Student: The target is a MaoC-like domain-containing protein from Rhodococcus: MAAEIVTIASLRVGDTATRRFVVDASAVDAYADLSDDHNPIHVDAEYAASTPFGRRVAHGMLVAGYVQSALTSLVAPGGVSKSYALELHAPTFVDSVVDATMTCVEADPRTGRAHFDVKITEVDTGTVVISGQAVVAFKKSAPGG

The starting antibody Fv, numbered sequentially along each chain, is: VH: QVQLQESGPGLVKPSETLSLTCTVSGFPVNSAGNHWVRQAPGKGLEWLGVIMTNGETNYNTPFTSRLTISVDTSKNQFSLKLSSVTAADTAVYYCARHGSGALAHWGQGTLVTVSS VL: EIVLTQSPDFQSVTPKEKVTITCRASQSVSYGLHWYQQKPDQSPKLLIKHISKLESGIPSRFSGSGSGTDFTLTINSLEAEDAATYYCQQDSGGTSTFGQGTKLEIK

Predicted starting complex, target first:
């Protein structure tokens, strides 16, 4: 049978998921093709070496997208992303290792909405490269079993 | 290319403060998180703590009241202070540093004996 | 705190045999599970990072696998130089712990 449906009642404040990603050149190249964003800072090592960054930089939205994997581990199936509000604090260089962490900070059965703190941290340095919040919606009238 | 070297006294009296320094070569000390790990004679590895590039520290729970890890960027060093030591703190102390998401770089270790 | 329990504590092994060491976590560990080798009077050496990724310079006879709470280090066709103590480590959540170690000796 299908996986057990997650409902607002199954979430608790403090529930946390962390997923680790290697942001390698192939991931950045694939995202460039997927998004049609071929800014040379992302895809051209020679150009990137000439900039103040000195190395290729991953697309900010590629790295931000990793929170979706952590979200899925806590709320799927059943929960659907309603909103993300994220701030990009620092670049992520190609071949960095990052941890994407989602922490439930509110689960409101009256609205059927849960709120999560979002953080993406570069593992070697502890630098927070992205932070913010996400809102997940669940069915209000009846958790679908 | 990254090299780590522990230094400090090999003998410390009970109730005093154990103080060690790790000198980092090849990269700026504040370009990655810097760790301390110890190993009592004949025993396993025990993670003590880390200081991250932003200066935040995380310590293993039993050590939170006694342990301080700090950085000196001018000397490219980071340091360990463990207060109120007892014989149970006798161990080889390693400094270690992250590379590609794991502890890839280790010093040679230095034995510190706590004895009167 | 996540506790890592290794099994066995000690194993006497014959060269060319396959050796399996397990690491069980008290809670689920995502990707931050690593293996180290320590020979007598030496510093630990990173073997495998992130469950299964072989560190540069490590022989291909070493491999790692697992997920959730159960992880395995495998040495295919053991060599005499592999006599050492092996540790698993997790580094989830901003802190880290090591397993108690598994000592391998050659018969």
């Amino acid at each position: 049978m299908a996986a057990e449906i997650v409902t607002i009642a199954s979430l608790r404040v403090g529930d946390t998921a962390t997923r680790r990603f290697v942001v390698d050149a192939s991931a950045v190249d694939a995202y460039a093709d997927l998004s049609d964003d071929h800014n040379p800072i992302h895809v051209d090592a020679e150009y990137a070496a000439s900039t103040p960054f000195g190395r290729r930089v991953a697309h900010g939205m590629l790295v931000a997208g990793y929170v979706q994997s952590a979200l899925t581990s806590l709320v799927a199936p059943g929960g659907v992303s309603k909103s993300y509000a994220l701030e990009l604090h620092a670049p992520t260089f190609v071949d960095s290792v990052v941890d994407a962490t989602m922490t439930c900070v509110e689960a409101d059965p009256r609205t059927g909405r849960a709120h999560f703190d979002v953080k993406i941290t570069e593992v070697d340095t502890g630098t927070v490269v992205i932070s913010g919040q996400a809102v997940v919606a669940f069915k209000k009238s009846a958790p679908g079993g | 290319q990254v090299q780590l070297q522990e230094s400090g006294p090999g003998l410390v009296k009970p109730s005093e403060t154990l103080s060690l320094t790790c000198t980092v070569s090849g990269f700026p000390v504040n370009s990655a998180g810097n760790h301390w790990v110890r190993q009592a004679p004949g025993k396993g590895l025990e993670w003590l703590g880390v200081i991250m590039t932003n200066g935040e520290t995380n310590y293993n729970t039993p050590f939170t009241s006694r342990l301080t890890i700090s950085v000196d960027t001018s000397k490219n060093q980071f340091s360990l202070k463990l207060s109120s030591v007892t014989a149970a703190d006798t161990a080889v102390y390693y400094c270690a540093r992250h590379g590609s998401g794991a502890l890839a770089h280790w010093g040679q270790g230095t034995l510190v004996t706590v004895s009167s | 705190e996540i506790v890592l329990t290794q099994s066995p504590d000690f194993q006497s092994v014959t060269p060319k045999e396959k050796v399996t060491i397990t690491c069980r976590a008290s809670q689920s560990v995502s990707y931050g599970l690593h293996w180290y080798q320590q020979k007598p009077d030496q510093s630990p050496k990173l073997l495998i990072k992130h469950i299964s990724k072989l560190e540069s310079g490590i022989p291909s006879r070493f491999s790692g696998s697992g997920s959730g709470t159960d992880f395995t280090l495998t040495i295919n066709s053991l060599e005499a130089e592999d006599a050492a103590t092996y540790y698993c480590q997790q580094d989830s959540g901003g802190t880290s712990t090591f397993g108690q170690g598994t000592k391998l000796e050659i018969k």

Tutor: The structures, and whether a substitution raises, lowers or preserves binding, are computed rather than measured.

Student: Does heavy-chain H98L weaken or strengthen binding to the target?

Tutor: It greatly weakens predicted binding. Heavy-chain H98, in CDR-H3, lies against target D124 and hydrogen-bonds to it. Leucine's side chain cannot make that bond, which may explain why the mutant has no reliably modelled position on the target.

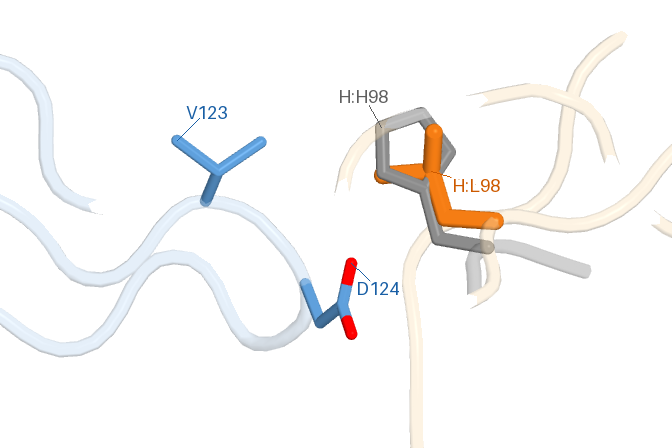
Heavy-chain H98L is shown with the old side chain gray, the new one orange, and target V123 and D124 blue. Here and below, any dashes link polar atoms that lie close in one sampled model; the text follows the consensus of the predictions, so the two can differ.

Student: Is this binder improved by heavy-chain S31G?

Tutor: It appears not; predicted binding stays about the same. Serine and glycine at this CDR-H1 position both only graze target T125, so the hydroxyl seems to contribute little. The parent sequence keeps serine.

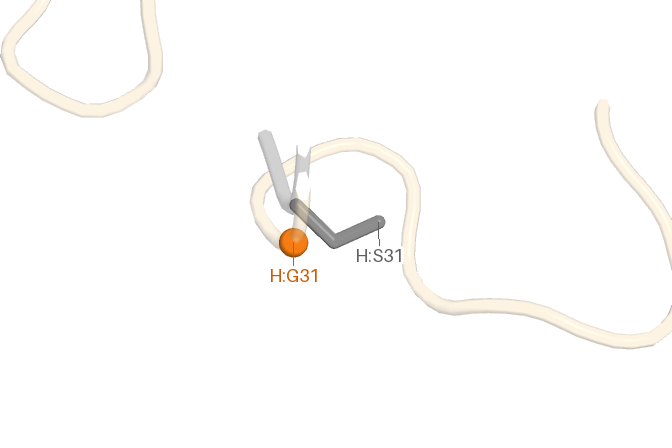
Heavy-chain S31G is shown with no target residue near enough to draw.

Student: Do heavy-chain T53L and G101T together favour binding or disfavour it?

Tutor: They strongly disfavour it in the prediction. Heavy-chain T53, in CDR-H2, hydrogen-bonds to the backbone of target T125 through both its backbone and its hydroxyl. In CDR-H3, the backbone of heavy-chain G101 bonds to target D124. Losing that hydroxyl or crowding the glycine site could hurt, but the mutant's placement is too uncertain to say.

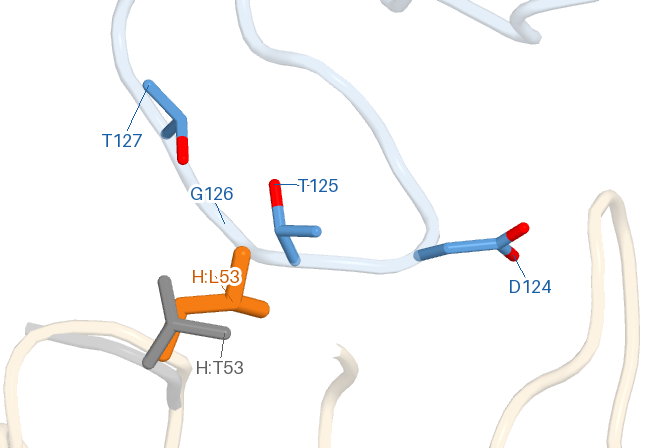
Heavy-chain T53L is laid onto the parent's pose beside target D124 through T127.

Student: True or false: heavy-chain M52L with light-chain Y31W would outperform the parent sequence.

Tutor: False, it is expected to underperform badly. Heavy-chain M52, in CDR-H2, rests on target T125 and G126, while light-chain Y31, in CDR-L1, rests on target R20. A branched leucine or a larger ring might fit poorly, but no dependable complex emerges, and neither substitution can be singled out.

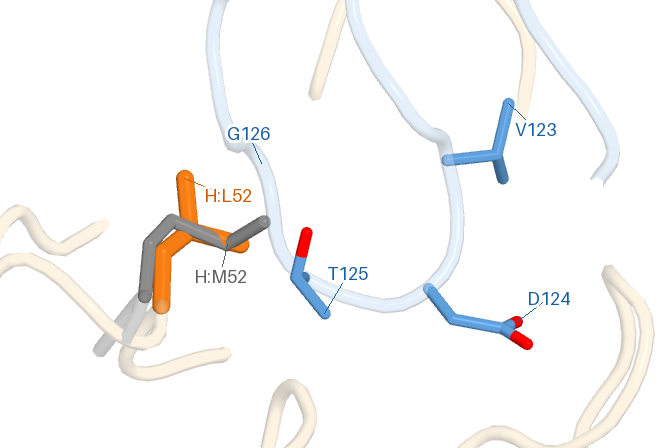
Heavy-chain M52L appears beside target V123 through G126.

Student: Would heavy-chain G99R with G101K bind better or worse than the parent sequence?

Tutor: Far worse, by prediction. Heavy-chain G99 only brushes target D124, while heavy-chain G101 bonds to it through the backbone. Positive charges might seem suited to an aspartate, yet the mutant finds no convincing placement. Perhaps two long side chains crowd CDR-H3 or prevent a turn that glycine allows.

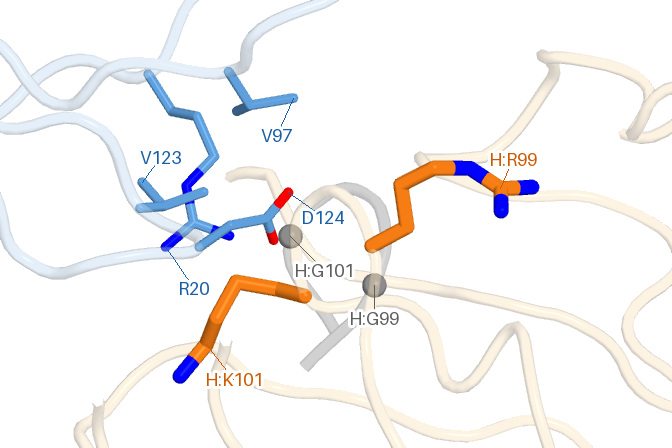
Heavy-chain G99R and G101K appear with target R20, V97, V123 and D124.

Student: Does heavy-chain M52W with light-chain G32A weaken or strengthen binding?

Tutor: It greatly strengthens predicted binding. Tryptophan covers target T125 and G126 as methionine does, and its flat ring may suit the exposed backbone around a glycine. In CDR-L1, alanine's methyl group sits against target R20, which light-chain G32 hardly reaches. Light-chain S30 also gains a hydrogen bond to that arginine's backbone. The credit cannot be divided, and both substitutions enter the parent sequence.

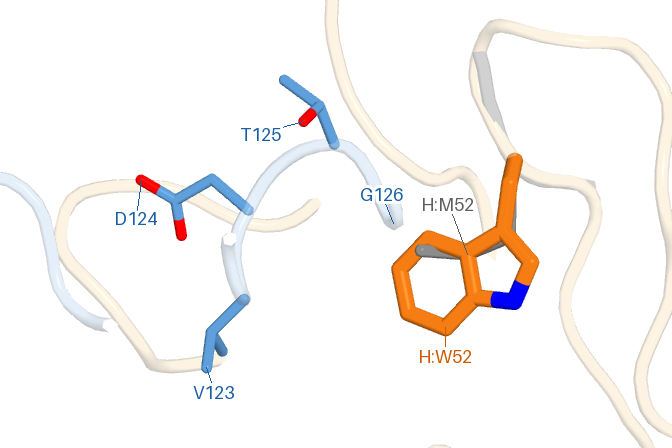
Heavy-chain M52W is shown with target V123 through G126.

Student: Is the binder improved by heavy-chain T53Y?

Tutor: It appears not; modelled binding worsens. Tyrosine leans on target G126 and T127 but gives up threonine's packing and hydrogen bonds with target T125. This suggests that a short side chain bonding to the loop's backbone is worth more than the ring's new contacts.

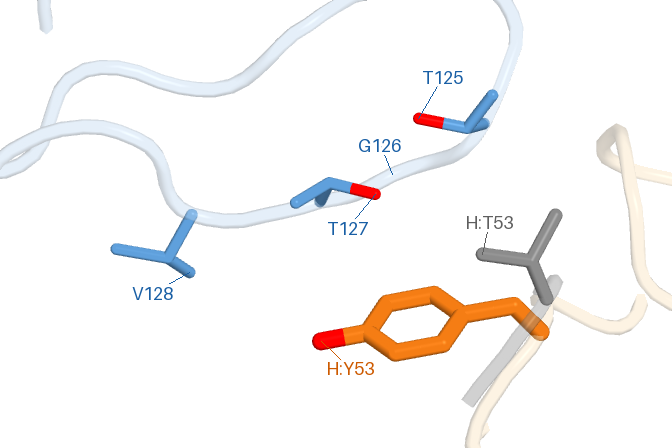
Heavy-chain T53Y appears beside target T125 through V128.

Student: Does light-chain H50D favour binding or disfavour it?

Tutor: It is predicted to disfavour it strongly. This CDR-L2 histidine hydrogen-bonds to target R20 and lies against target V97. Aspartate forms a salt bridge with the arginine but loses the valine contact. Heavy-chain G101 gains a bond to target R20, and light-chain Y31 meets target R19. However, the light-chain S30 hydrogen bond, A32 packing and D91 backbone bond to target R20 all disappear. The new charge pair apparently disturbs a better arrangement.

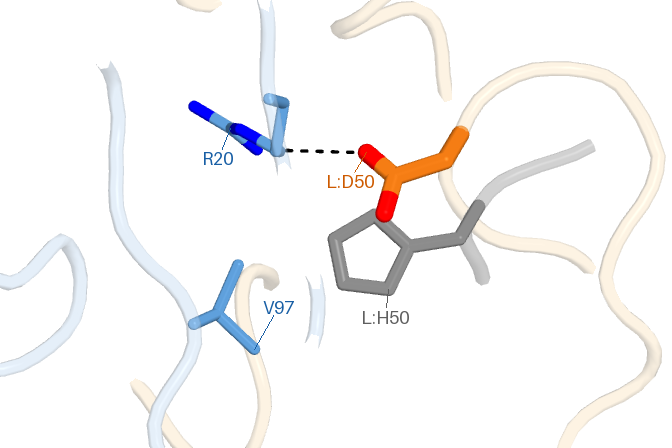
Light-chain H50D is shown with target R20 and V97.

Student: True or false: heavy-chain W52H with light-chain H34Q would outperform the parent sequence.

Tutor: False, it is predicted to underperform. The smaller ring still meets target T125 and G126, and light-chain position 34, in CDR-L1, scarcely reaches target R20 either way. Light-chain H50 gains packing against that arginine, while light-chain S30 loses its bond to it. Reduced ring area or the lost bond could matter, but neither substitution is isolated.

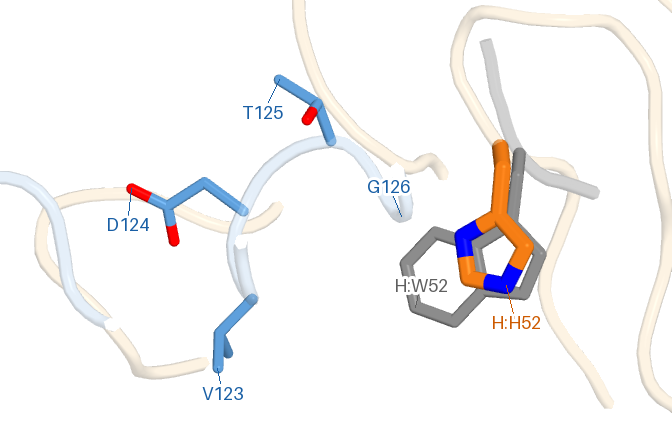
Heavy-chain W52H appears with target V123 through G126.

Student: Would heavy-chain S31F with light-chain G93R bind better or worse?

Tutor: Far worse than the parent sequence, as computed. Phenylalanine, like serine, only skims target T125. In CDR-L3, arginine loses glycine's backbone hydrogen bond to target D99 and merely brushes target T16 and T18. Heavy-chain G101 and light-chain H50 gain contacts with target R20, evidently without compensating. The lost bond is a plausible cause, though phenylalanine may contribute.

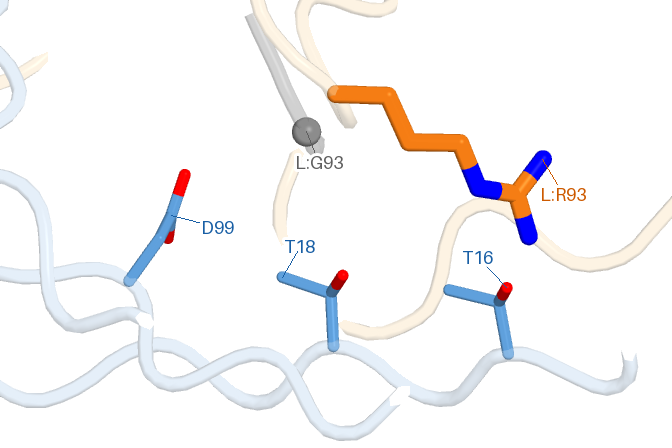
Light-chain G93R is shown beside target T16, T18 and D99.

Student: Does light-chain S92R weaken or strengthen binding?

Tutor: It weakens predicted binding. This CDR-L3 serine lightly touches target T18, R20 and D99. Arginine only grazes the threonine, and light-chain S30 loses its bond to the backbone of target R20. A long, positive side chain may be unwelcome so near another arginine.

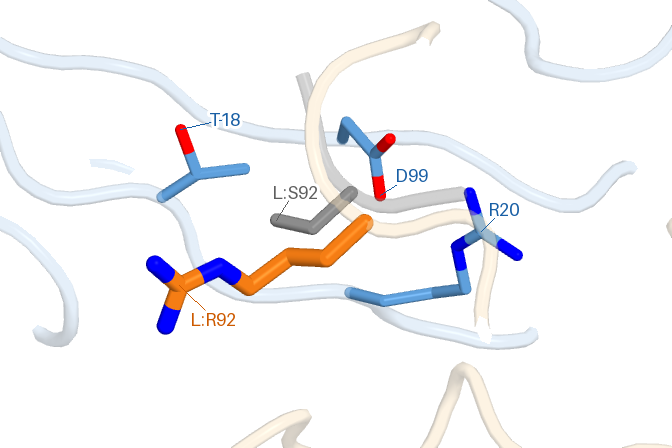
Light-chain S92R appears with target T18, R20 and D99.

Student: Is the binder improved by light-chain S92L?

Tutor: It appears so; predicted binding improves. Leucine settles against target T18, which serine and arginine hardly reach. A medium-sized nonpolar side chain probably suits threonine's methyl group without adding charge. The parent sequence takes this substitution.

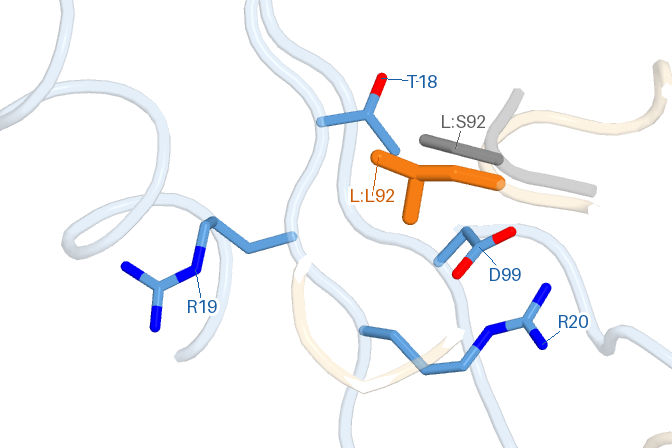
Light-chain S92L appears with target T18, R19, R20 and D99.

Student: Does light-chain Y31L favour binding or disfavour it?

Tutor: It favours it in the prediction, and joins the parent sequence. Tyrosine and leucine both lie against target R20, so the contacts do not explain the gain. Arginine has a hydrocarbon stretch that leucine can suit, and an aromatic ring seems unnecessary here.

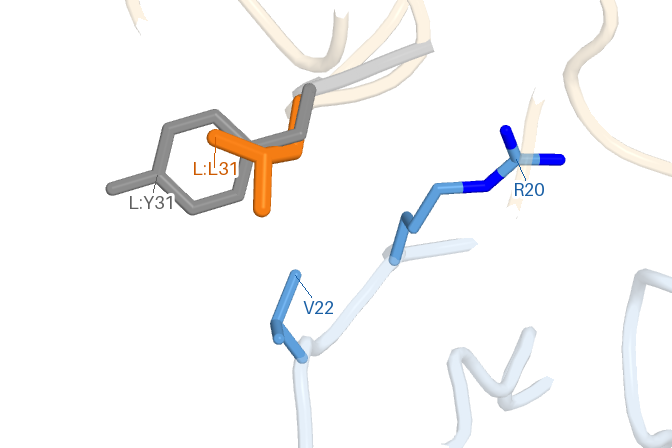
Light-chain Y31L is shown beside target R20 and V22.

Student: True or false: heavy-chain G33Y with light-chain G93Y would outperform the parent sequence.

Tutor: False, it is expected to fall far short. The CDR-H1 tyrosine keeps glycine's backbone bond to target D124, adds packing along target D124 through G126, and bonds to the latter's backbone. But heavy-chain W52 loses contact with target T125, suggesting crowding. The light-chain tyrosine trades the backbone bond to target D99 for contact with target T18. Both mutants at light-chain G93 lose that bond, although each carries another substitution.

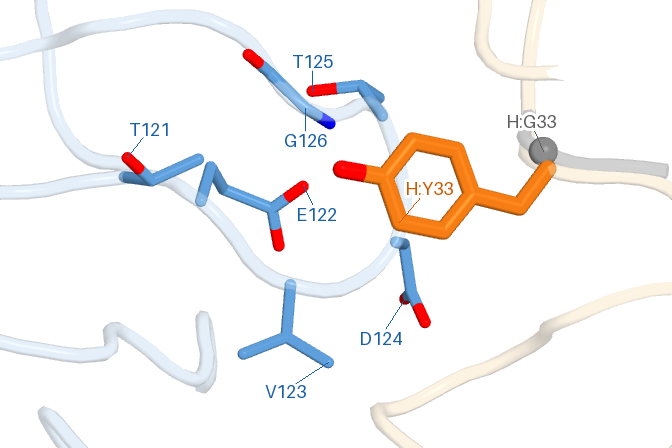
Heavy-chain G33Y appears with target T121 through G126.

Student: Would light-chain D91G bind better or worse than the parent sequence?

Tutor: Worse, by prediction. Glycine keeps this CDR-L3 position's backbone hydrogen bond to target R20 but removes the salt bridge. Heavy-chain G101 gains a backbone bond to the same arginine, which apparently cannot replace the charge pairing.

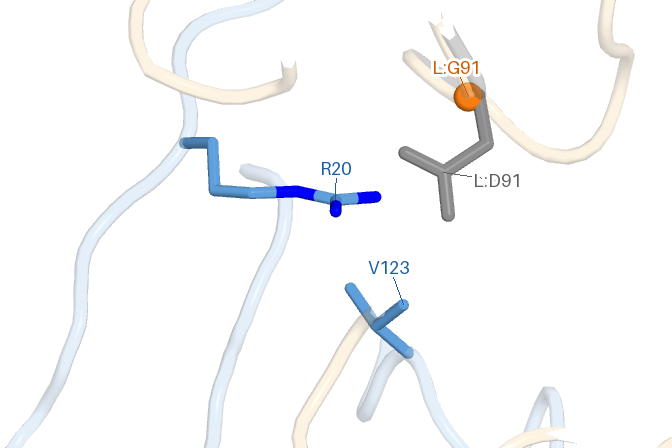
Light-chain D91G is shown with target R20 and V123.

Student: Which design ranks best overall?

Tutor: The one carrying heavy-chain M52W and light-chain Y31L, G32A and S92L. Its interface is confidently modelled, and it is predicted to bind far better than the start: VH: QVQLQESGPGLVKPSETLSLTCTVSGFPVNSAGNHWVRQAPGKGLEWLGVIWTNGETNYNTPFTSRLTISVDTSKNQFSLKLSSVTAADTAVYYCARHGSGALAHWGQGTLVTVSS VL: EIVLTQSPDFQSVTPKEKVTITCRASQSVSLALHWYQQKPDQSPKLLIKHISKLESGIPSRFSGSGSGTDFTLTINSLEAEDAATYYCQQDLGGTSTFGQGTKLEIK

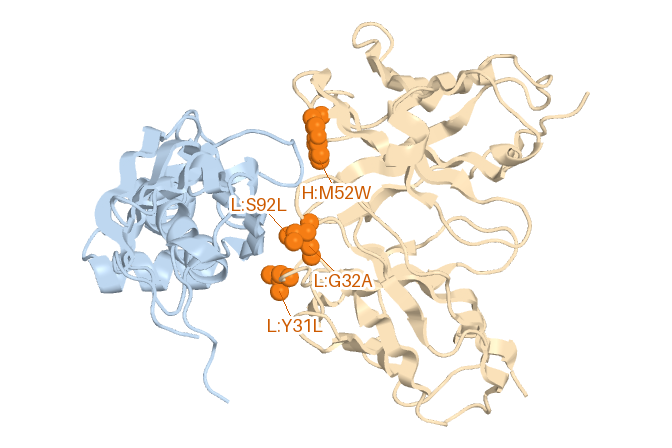
The whole complex shows the target in pale blue, the binder in pale orange, and side chains differing from the start as orange spheres.

Student: What does this target want from a binder?

Tutor: The predictions favour a grip on two patches. At the target's V123 to G126 loop, heavy-chain H98 and the backbones of heavy-chain G33, S100 and G101 hydrogen-bond to target D124. Heavy-chain T53 supplies a short hydroxyl-bearing side chain for target T125, and the best design has a broad ring at heavy-chain position 52.

Around target R20, they favour light-chain D91 for the salt bridge, light-chain H50 and S30 for hydrogen bonds, and nonpolar packing from light-chain L31 and A32. Nearby, light-chain L92 covers target T18, and the backbone of light-chain G93 holds target D99.

They disfavour leucine at heavy-chain 98, tyrosine at heavy-chain 53, aspartate at light-chain 50 and arginine at light-chain 92. Enlarging heavy-chain G33, G99 or G101, or light-chain G93, also looks risky, though that evidence comes only from paired substitutions. Added packing seems to help when the existing hydrogen bonds survive.